Scientist: A leucine on one of the target's helices sits ringed by binder side chains. The target is the MPN domain of UPF0758 protein CT0611 from Chlorobaculum tepidum.

Target sequence: KVKGARDVFEYMKGRIPDETKEHLFVLFLSTKNQILRHETITIGTLTASLIHPREIFKAAIRESAHSIILVHNHPSGDVQPSNADKQVTSILKKAGDLLQIELLDHVIVGNNDWFSFRDHALL

Starting minibinder: MFEKLKELLGEDFELFEKIARRLKKEGKLTPEQLVKIAVVLRYDITGEEAQKKGMEYILENYKEDIEEFSEEIMNE

The predicted pose of the binder on its target:
Amino acid sequence: KVKGARDVFEYMKGRIPDETKEHLFVLFLSTKNQILRHETITIGTLTASLIHPREIFKAAIRESAHSIILVHNHPSGDVQPSNADKQVTSILKKAGDLLQIELLDHVIVGNNDWFSFRDHALL
Amino acid sequence: MFEKLKELLGEDFELFEKIARRLKKEGKLTPEQLVKIAVVLRYDITGEEAQKKGMEYILENYKEDIEEFSEEIMNE
Repeated sequence: KVKGARDVFEYMKGRIPDETKEHLFVLFLSTKNQILRHETITIGTLTASLIHPREIFKAAIRESAHSIILVHNHPSGDVQPSNADKQVTSILKKAGDLLQIELLDHVIVGNNDWFSFRDHALL
Repeated sequence: MFEKLKELLGEDFELFEKIARRLKKEGKLTPEQLVKIAVVLRYDITGEEAQKKGMEYILENYKEDIEEFSEEIMNE
């Protein structure tokens, strides 16, 4: 059960195949904030043009997800969000609002720390 | 019933039904919400203007099907 961004950080330990590359994942959550599964959205430098809300939310509907969380690693270890990170978050939040499948947070994970968009009032 | 809407959404009609039933359970199912869902499932939405045009198109061409579908799900 996800209670906050630390739980997302702990879930992602050992689940990033190649930490030298940027990955964007989506976590599909139940009504009880249990992680149903995760899915890789992109590998490589994150840009808004690579994000396809329709495909992400079709997957969420198939999983019967009530909500989603985005997770993104920075190979540098620096967890501060880039402008691309903020743009991707905005796009998926708007799509989630239309579909009533809420984007609860975007968590950027580093080596031993994380940055939560929700905890920094960026969501 | 809803043949134009089924043709519009194709294989995604199953997903449309699935989320509609969820919204019914949550007390959030309305024809307006269904239009938004149809736009997202059928079209690439990249901004507010594109979303508005998509909603206008769906309302202009599929309103009766959307309303019939909404009533059918509500009466299940």

Colleague: That is target Leu98. Every structure and outcome we discuss is computed, with no assay behind it.

Scientist: Binder Arg22 hydrogen-bonds to target Gln100's backbone, and binder Leu23 rests against that residue. What about arginine 22 to threonine with leucine 23 to glutamine?

Colleague: Computed binding hardly changes, so we keep the start. Thr22 has no lasting contact, but Gln23 bonds to target Leu99's backbone, perhaps compensating.

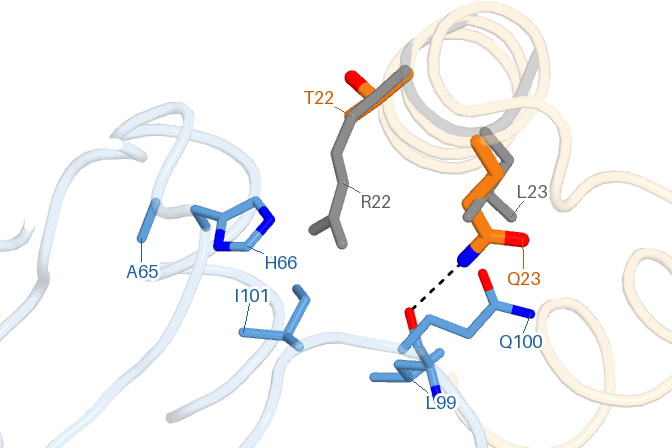
Arginine 22 to threonine and leucine 23 to glutamine near target Leu99 and Gln100, with old side chains gray, new ones orange and the target blue. In every panel, a dashed line is a polar contact in that particular model; the text follows the consensus of the predictions, so the two can differ.

Scientist: And leucine 8 to tyrosine, in helix 1, without steady target contact?

Colleague: It is predicted to improve binding and becomes the working design. Tyr8 makes no steady contact either, but binder Asp12 gains a salt bridge to target Arg54, suggesting an indirect effect.

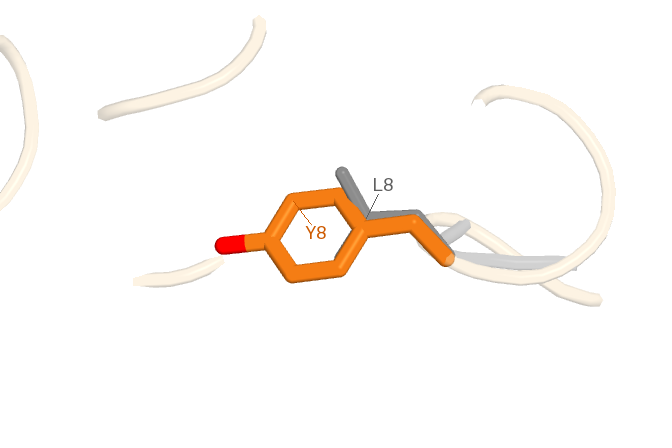
Leucine 8 to tyrosine, with no target residue nearby.

Scientist: Loop residue Ile45 grazes target Pro53, Ile91 and Leu98. What does isoleucine 45 to proline do?

Colleague: The prediction is about level, so isoleucine stays. Proline still brushes the first two, apparently trading one marginal contact for another.

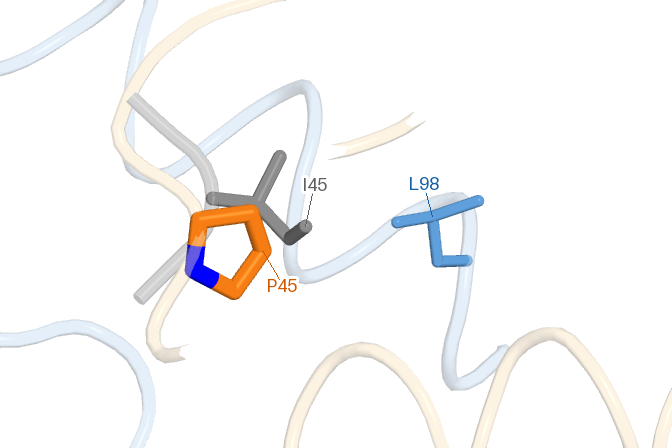
Isoleucine 45 to proline beside target Leu98.

Scientist: What about aspartate 44 to asparagine with isoleucine 45 to valine? Asp44 lies against target His52 and Pro53, hydrogen-bonding to His52 and Arg54's backbone.

Colleague: That mutant comes out slightly ahead and is carried forward. Asn44 loses only the His52 bond, Val45 touches lightly, and binder Thr46 now meets target Pro53 and Ile91. The loop may sit better, though neither mutation alone can be credited.

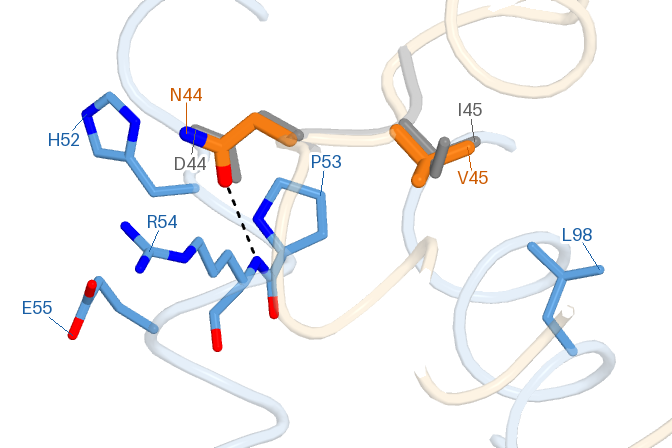
Aspartate 44 to asparagine and isoleucine 45 to valine near target His52, Pro53, Arg54 and Leu98.

Scientist: Take isoleucine 19 to glutamine, tyrosine 43 to phenylalanine and leucine 59 to glutamate. Ile19, in helix 2, contacts target Ile61, Leu99 and Ile101. Binder Tyr43 grazes target Arg54; binder Leu59 has no steady partner.

Colleague: Computed binding goes up, and all three join the working design. Gln19 keeps target Ile61 and Ile101 and hydrogen-bonds to Leu99's backbone, while the other positions gain nothing. Satisfying a backbone group beside hydrophobic residues may help, but that effect isn't isolated.

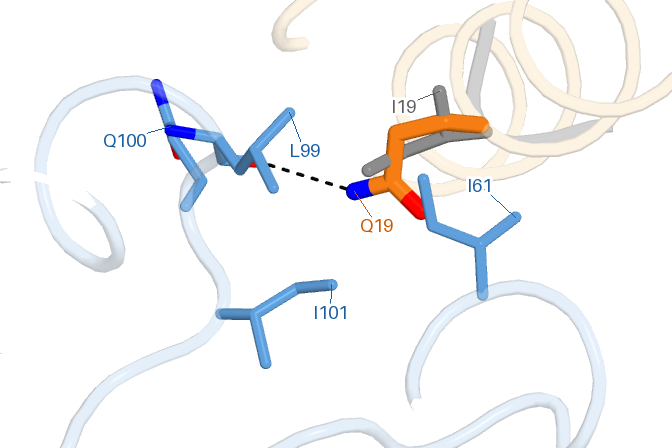
Isoleucine 19 to glutamine among target Ile61, Leu99 and Ile101.

Scientist: From there, glutamine 19 to valine, arginine 22 to lysine and phenylalanine 43 to glutamine? Arg22 currently bonds to target His66 and the backbones of Ala65 and Gln100.

Colleague: The calculation strongly disfavors it. Val19 retains only target Ile61, binder Lys22 scarcely reaches its partners, and Gln43 disengages. Lost hydrogen bonds probably matter, since valine's side chain makes none and lysine lacks arginine's branched donor group.

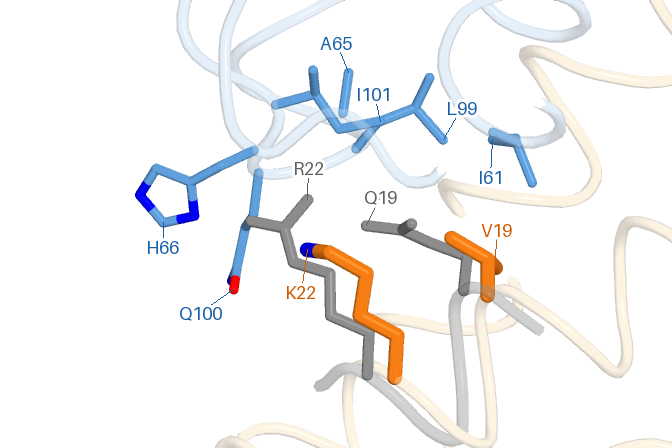
Glutamine 19 to valine and arginine 22 to lysine near target Ile61, His66 and Gln100.

Scientist: How about glutamine 19 to asparagine with arginine 42 to methionine? Arg42, in helix 3, sits near the similarly charged target Arg54.

Colleague: It falls slightly behind in the prediction. Asn19 keeps the backbone bond but loses target Ile101, and binder Met42 just brushes target Arg54. Shorter reach may outweigh any relief from repulsion.

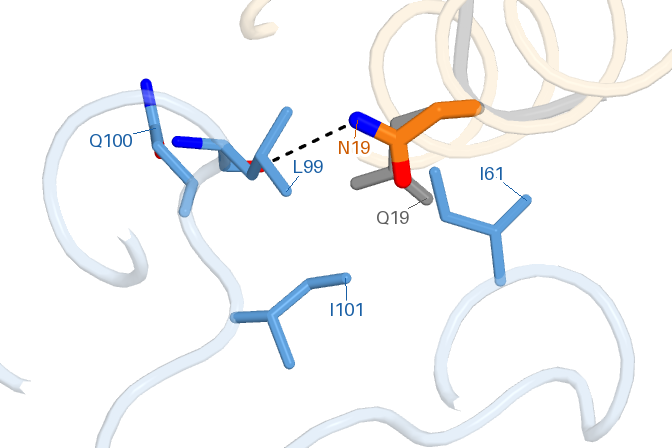
Glutamine 19 to asparagine near target Ile61, Leu99 and Ile101.

Scientist: And glutamate 56 to aspartate, in helix 4, off the interface?

Colleague: Computed binding holds steady, and glutamate stays. Aspartate finds no partner either, which probably explains it.

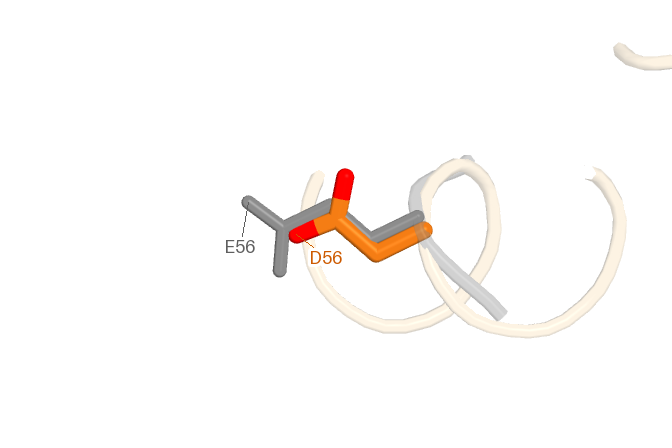
Glutamate 56 to aspartate, with no target residue nearby.

Scientist: Binder Leu15 lies across target Lys58, Ile61 and Arg62. What of leucine 15 to glutamine, with arginine 42 to glutamate near target Arg54?

Colleague: The pair is predicted to impair binding greatly. No reliable bound arrangement emerges, so new contacts are unknown. Losing leucine's hydrophobic packing is plausible, but either mutation could be responsible.

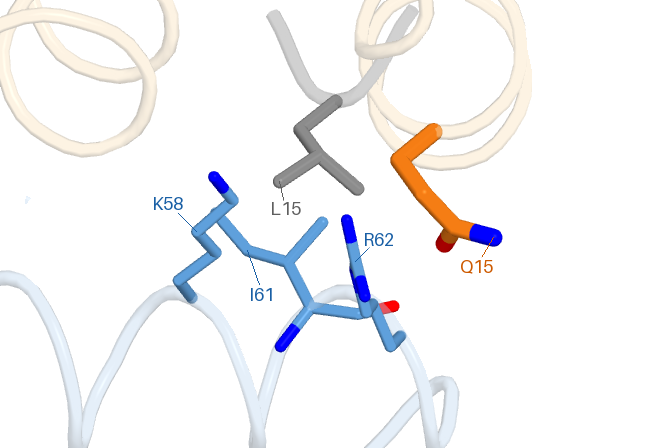
Leucine 15 to glutamine beside target Lys58, Ile61 and Arg62.

Scientist: In the loops, lysine 28 to serine and threonine 46 to tryptophan? The lysine skims target Gln100; the threonine contacts target Pro53 and Ile91.

Colleague: The calculation has little preference, so neither is kept. Ser28 bonds to target Gln100, and Trp46 adds a bond to target Ile51's backbone. Binder Asn44 leaves target His52, possibly offsetting those gains.

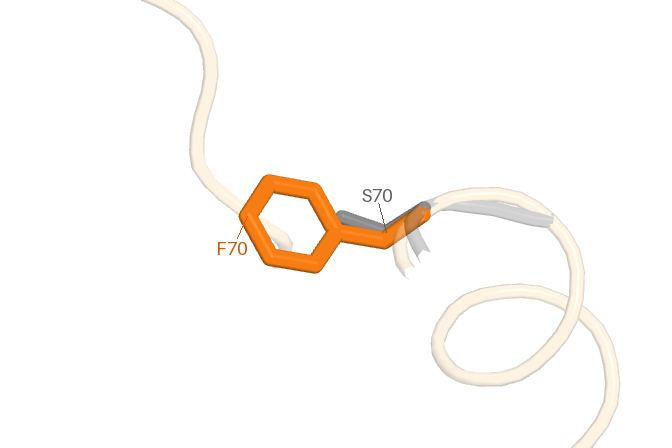
Threonine 46 to tryptophan near target Ile51, Pro53 and Ile91.

Scientist: What happens with valine 40 to tryptophan, where helix 3 meets target Leu98 and Leu99?

Colleague: Computed binding drops sharply. Trp40 additionally reaches target Pro53, Arg54, Phe57 and Lys58, but binder Lys18 loses its bonds to the target backbone. The bulky ring probably shifts helix 2.

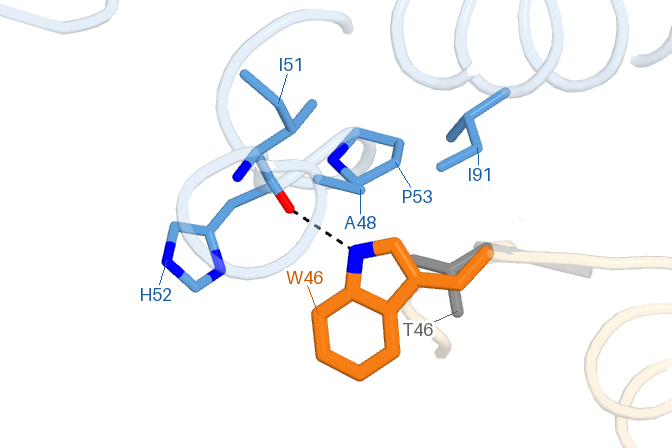
Threonine 46 to tryptophan near target Ile51, Pro53 and Ile91.



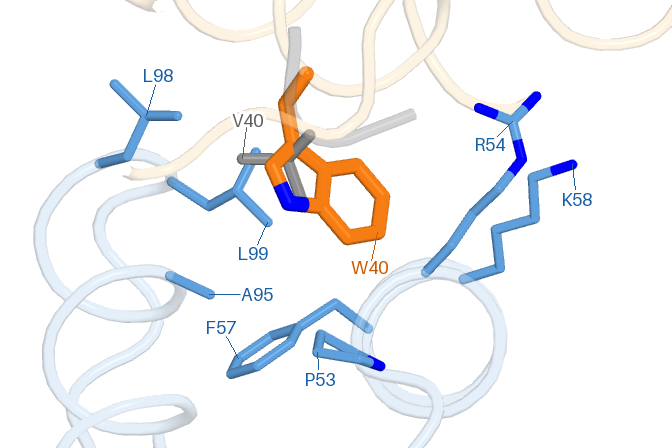
Valine 40 to tryptophan among target Phe57, Leu98 and Leu99.

Scientist: Consider glutamine 19 to tyrosine, lysine 36 to valine and valine 45 to phenylalanine. Gln19 holds its backbone bond, Lys36 contacts target Leu98, and Val45 meets target Ala95 and Leu98.

Colleague: This mutant comes out far behind in the prediction. Tyr19 keeps the bond but loses target Ile101, while Val36 adds target Leu99 and Phe45 adds target Pro53. Binder Arg22 and Leu23 lose packing, so the rings may crowd the interface.

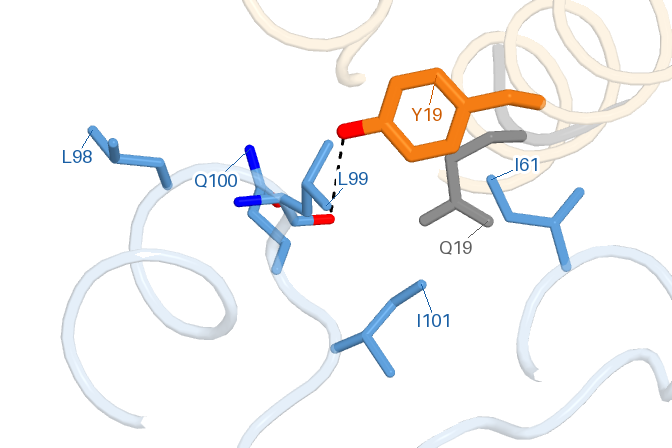
Glutamine 19 to tyrosine near target Ile61, Leu99 and Ile101.

Scientist: Binder Asp12 forms salt bridges with target Arg54 and Lys58. And aspartate 12 to tryptophan?

Colleague: It is disfavored by the calculation. Trp12 lies against both, but packing apparently cannot replace charge pairing.

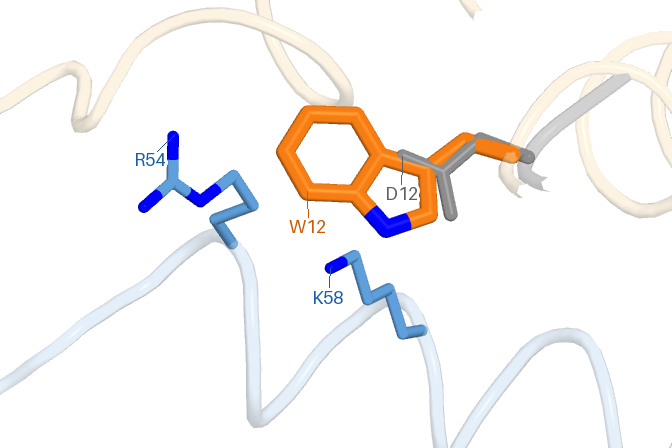
Aspartate 12 to tryptophan beside target Arg54 and Lys58.

Scientist: What about tyrosine 8 to leucine, lysine 28 to leucine and glutamine 51 to isoleucine? Tyr8 has no steady partner, Lys28 skims target Gln100, and Gln51, in helix 4, contacts target Leu98.

Colleague: Computed binding rises slightly, and all three are kept. Positions 8 and 28 gain nothing, while binder Ile51 spans target Lys94 and Leu98, and binder Glu48 forms a salt bridge with that lysine. Helix 4 may fit more snugly, though the contributions can't be separated.

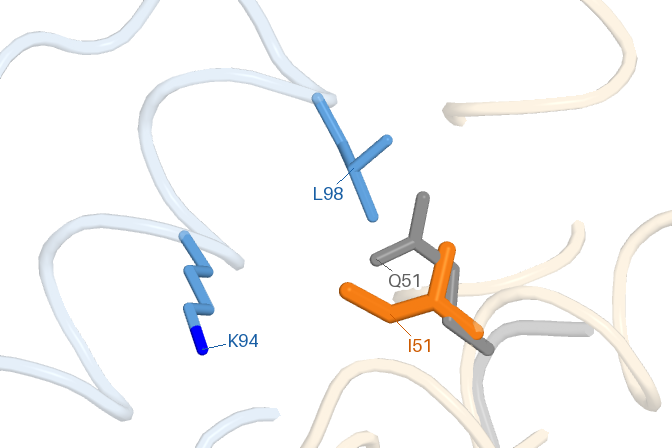
Glutamine 51 to isoleucine beside target Lys94 and Leu98.

Scientist: Which design is best overall?

Colleague: That one, far ahead of the start in predicted binding, with a confidently modelled interface. It carries Gln19, Leu28, Phe43, Asn44, Val45, Ile51 and Glu59, with Leu8 restored.

Final sequence: MFEKLKELLGEDFELFEKQARRLKKEGLLTPEQLVKIAVVLRFNVTGEEAIKKGMEYIEENYKEDIEEFSEEIMNE

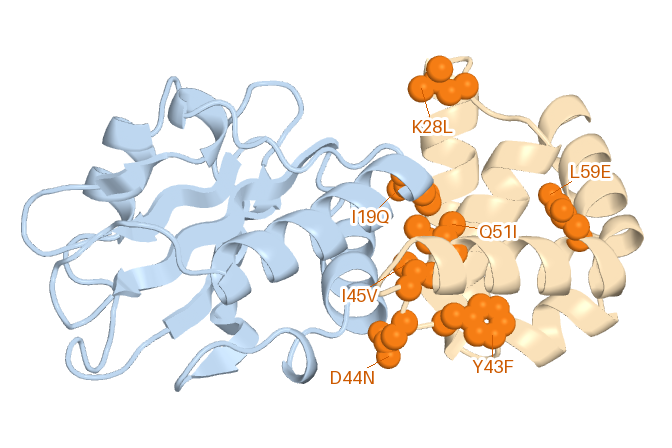
The final complex, with the target pale blue, the binder pale orange and side chains differing from the start as orange spheres.

Scientist: So what does this target want from a binder?

Colleague: The predictions favor moderately sized hydrophobic side chains: binder Leu15 against target Ile61, and binder Ile37, Val40 and Ile51 around target Leu98 and Leu99. They favor polar side chains that reach the target backbone, as in binder Lys18, Gln19 and Arg22, and acids at binder positions 12 and 48 facing the target's basic residues. They disfavor tryptophan at 12 or 40, and combinations that put glutamine at 15 or make Gln19 shorter or aromatic.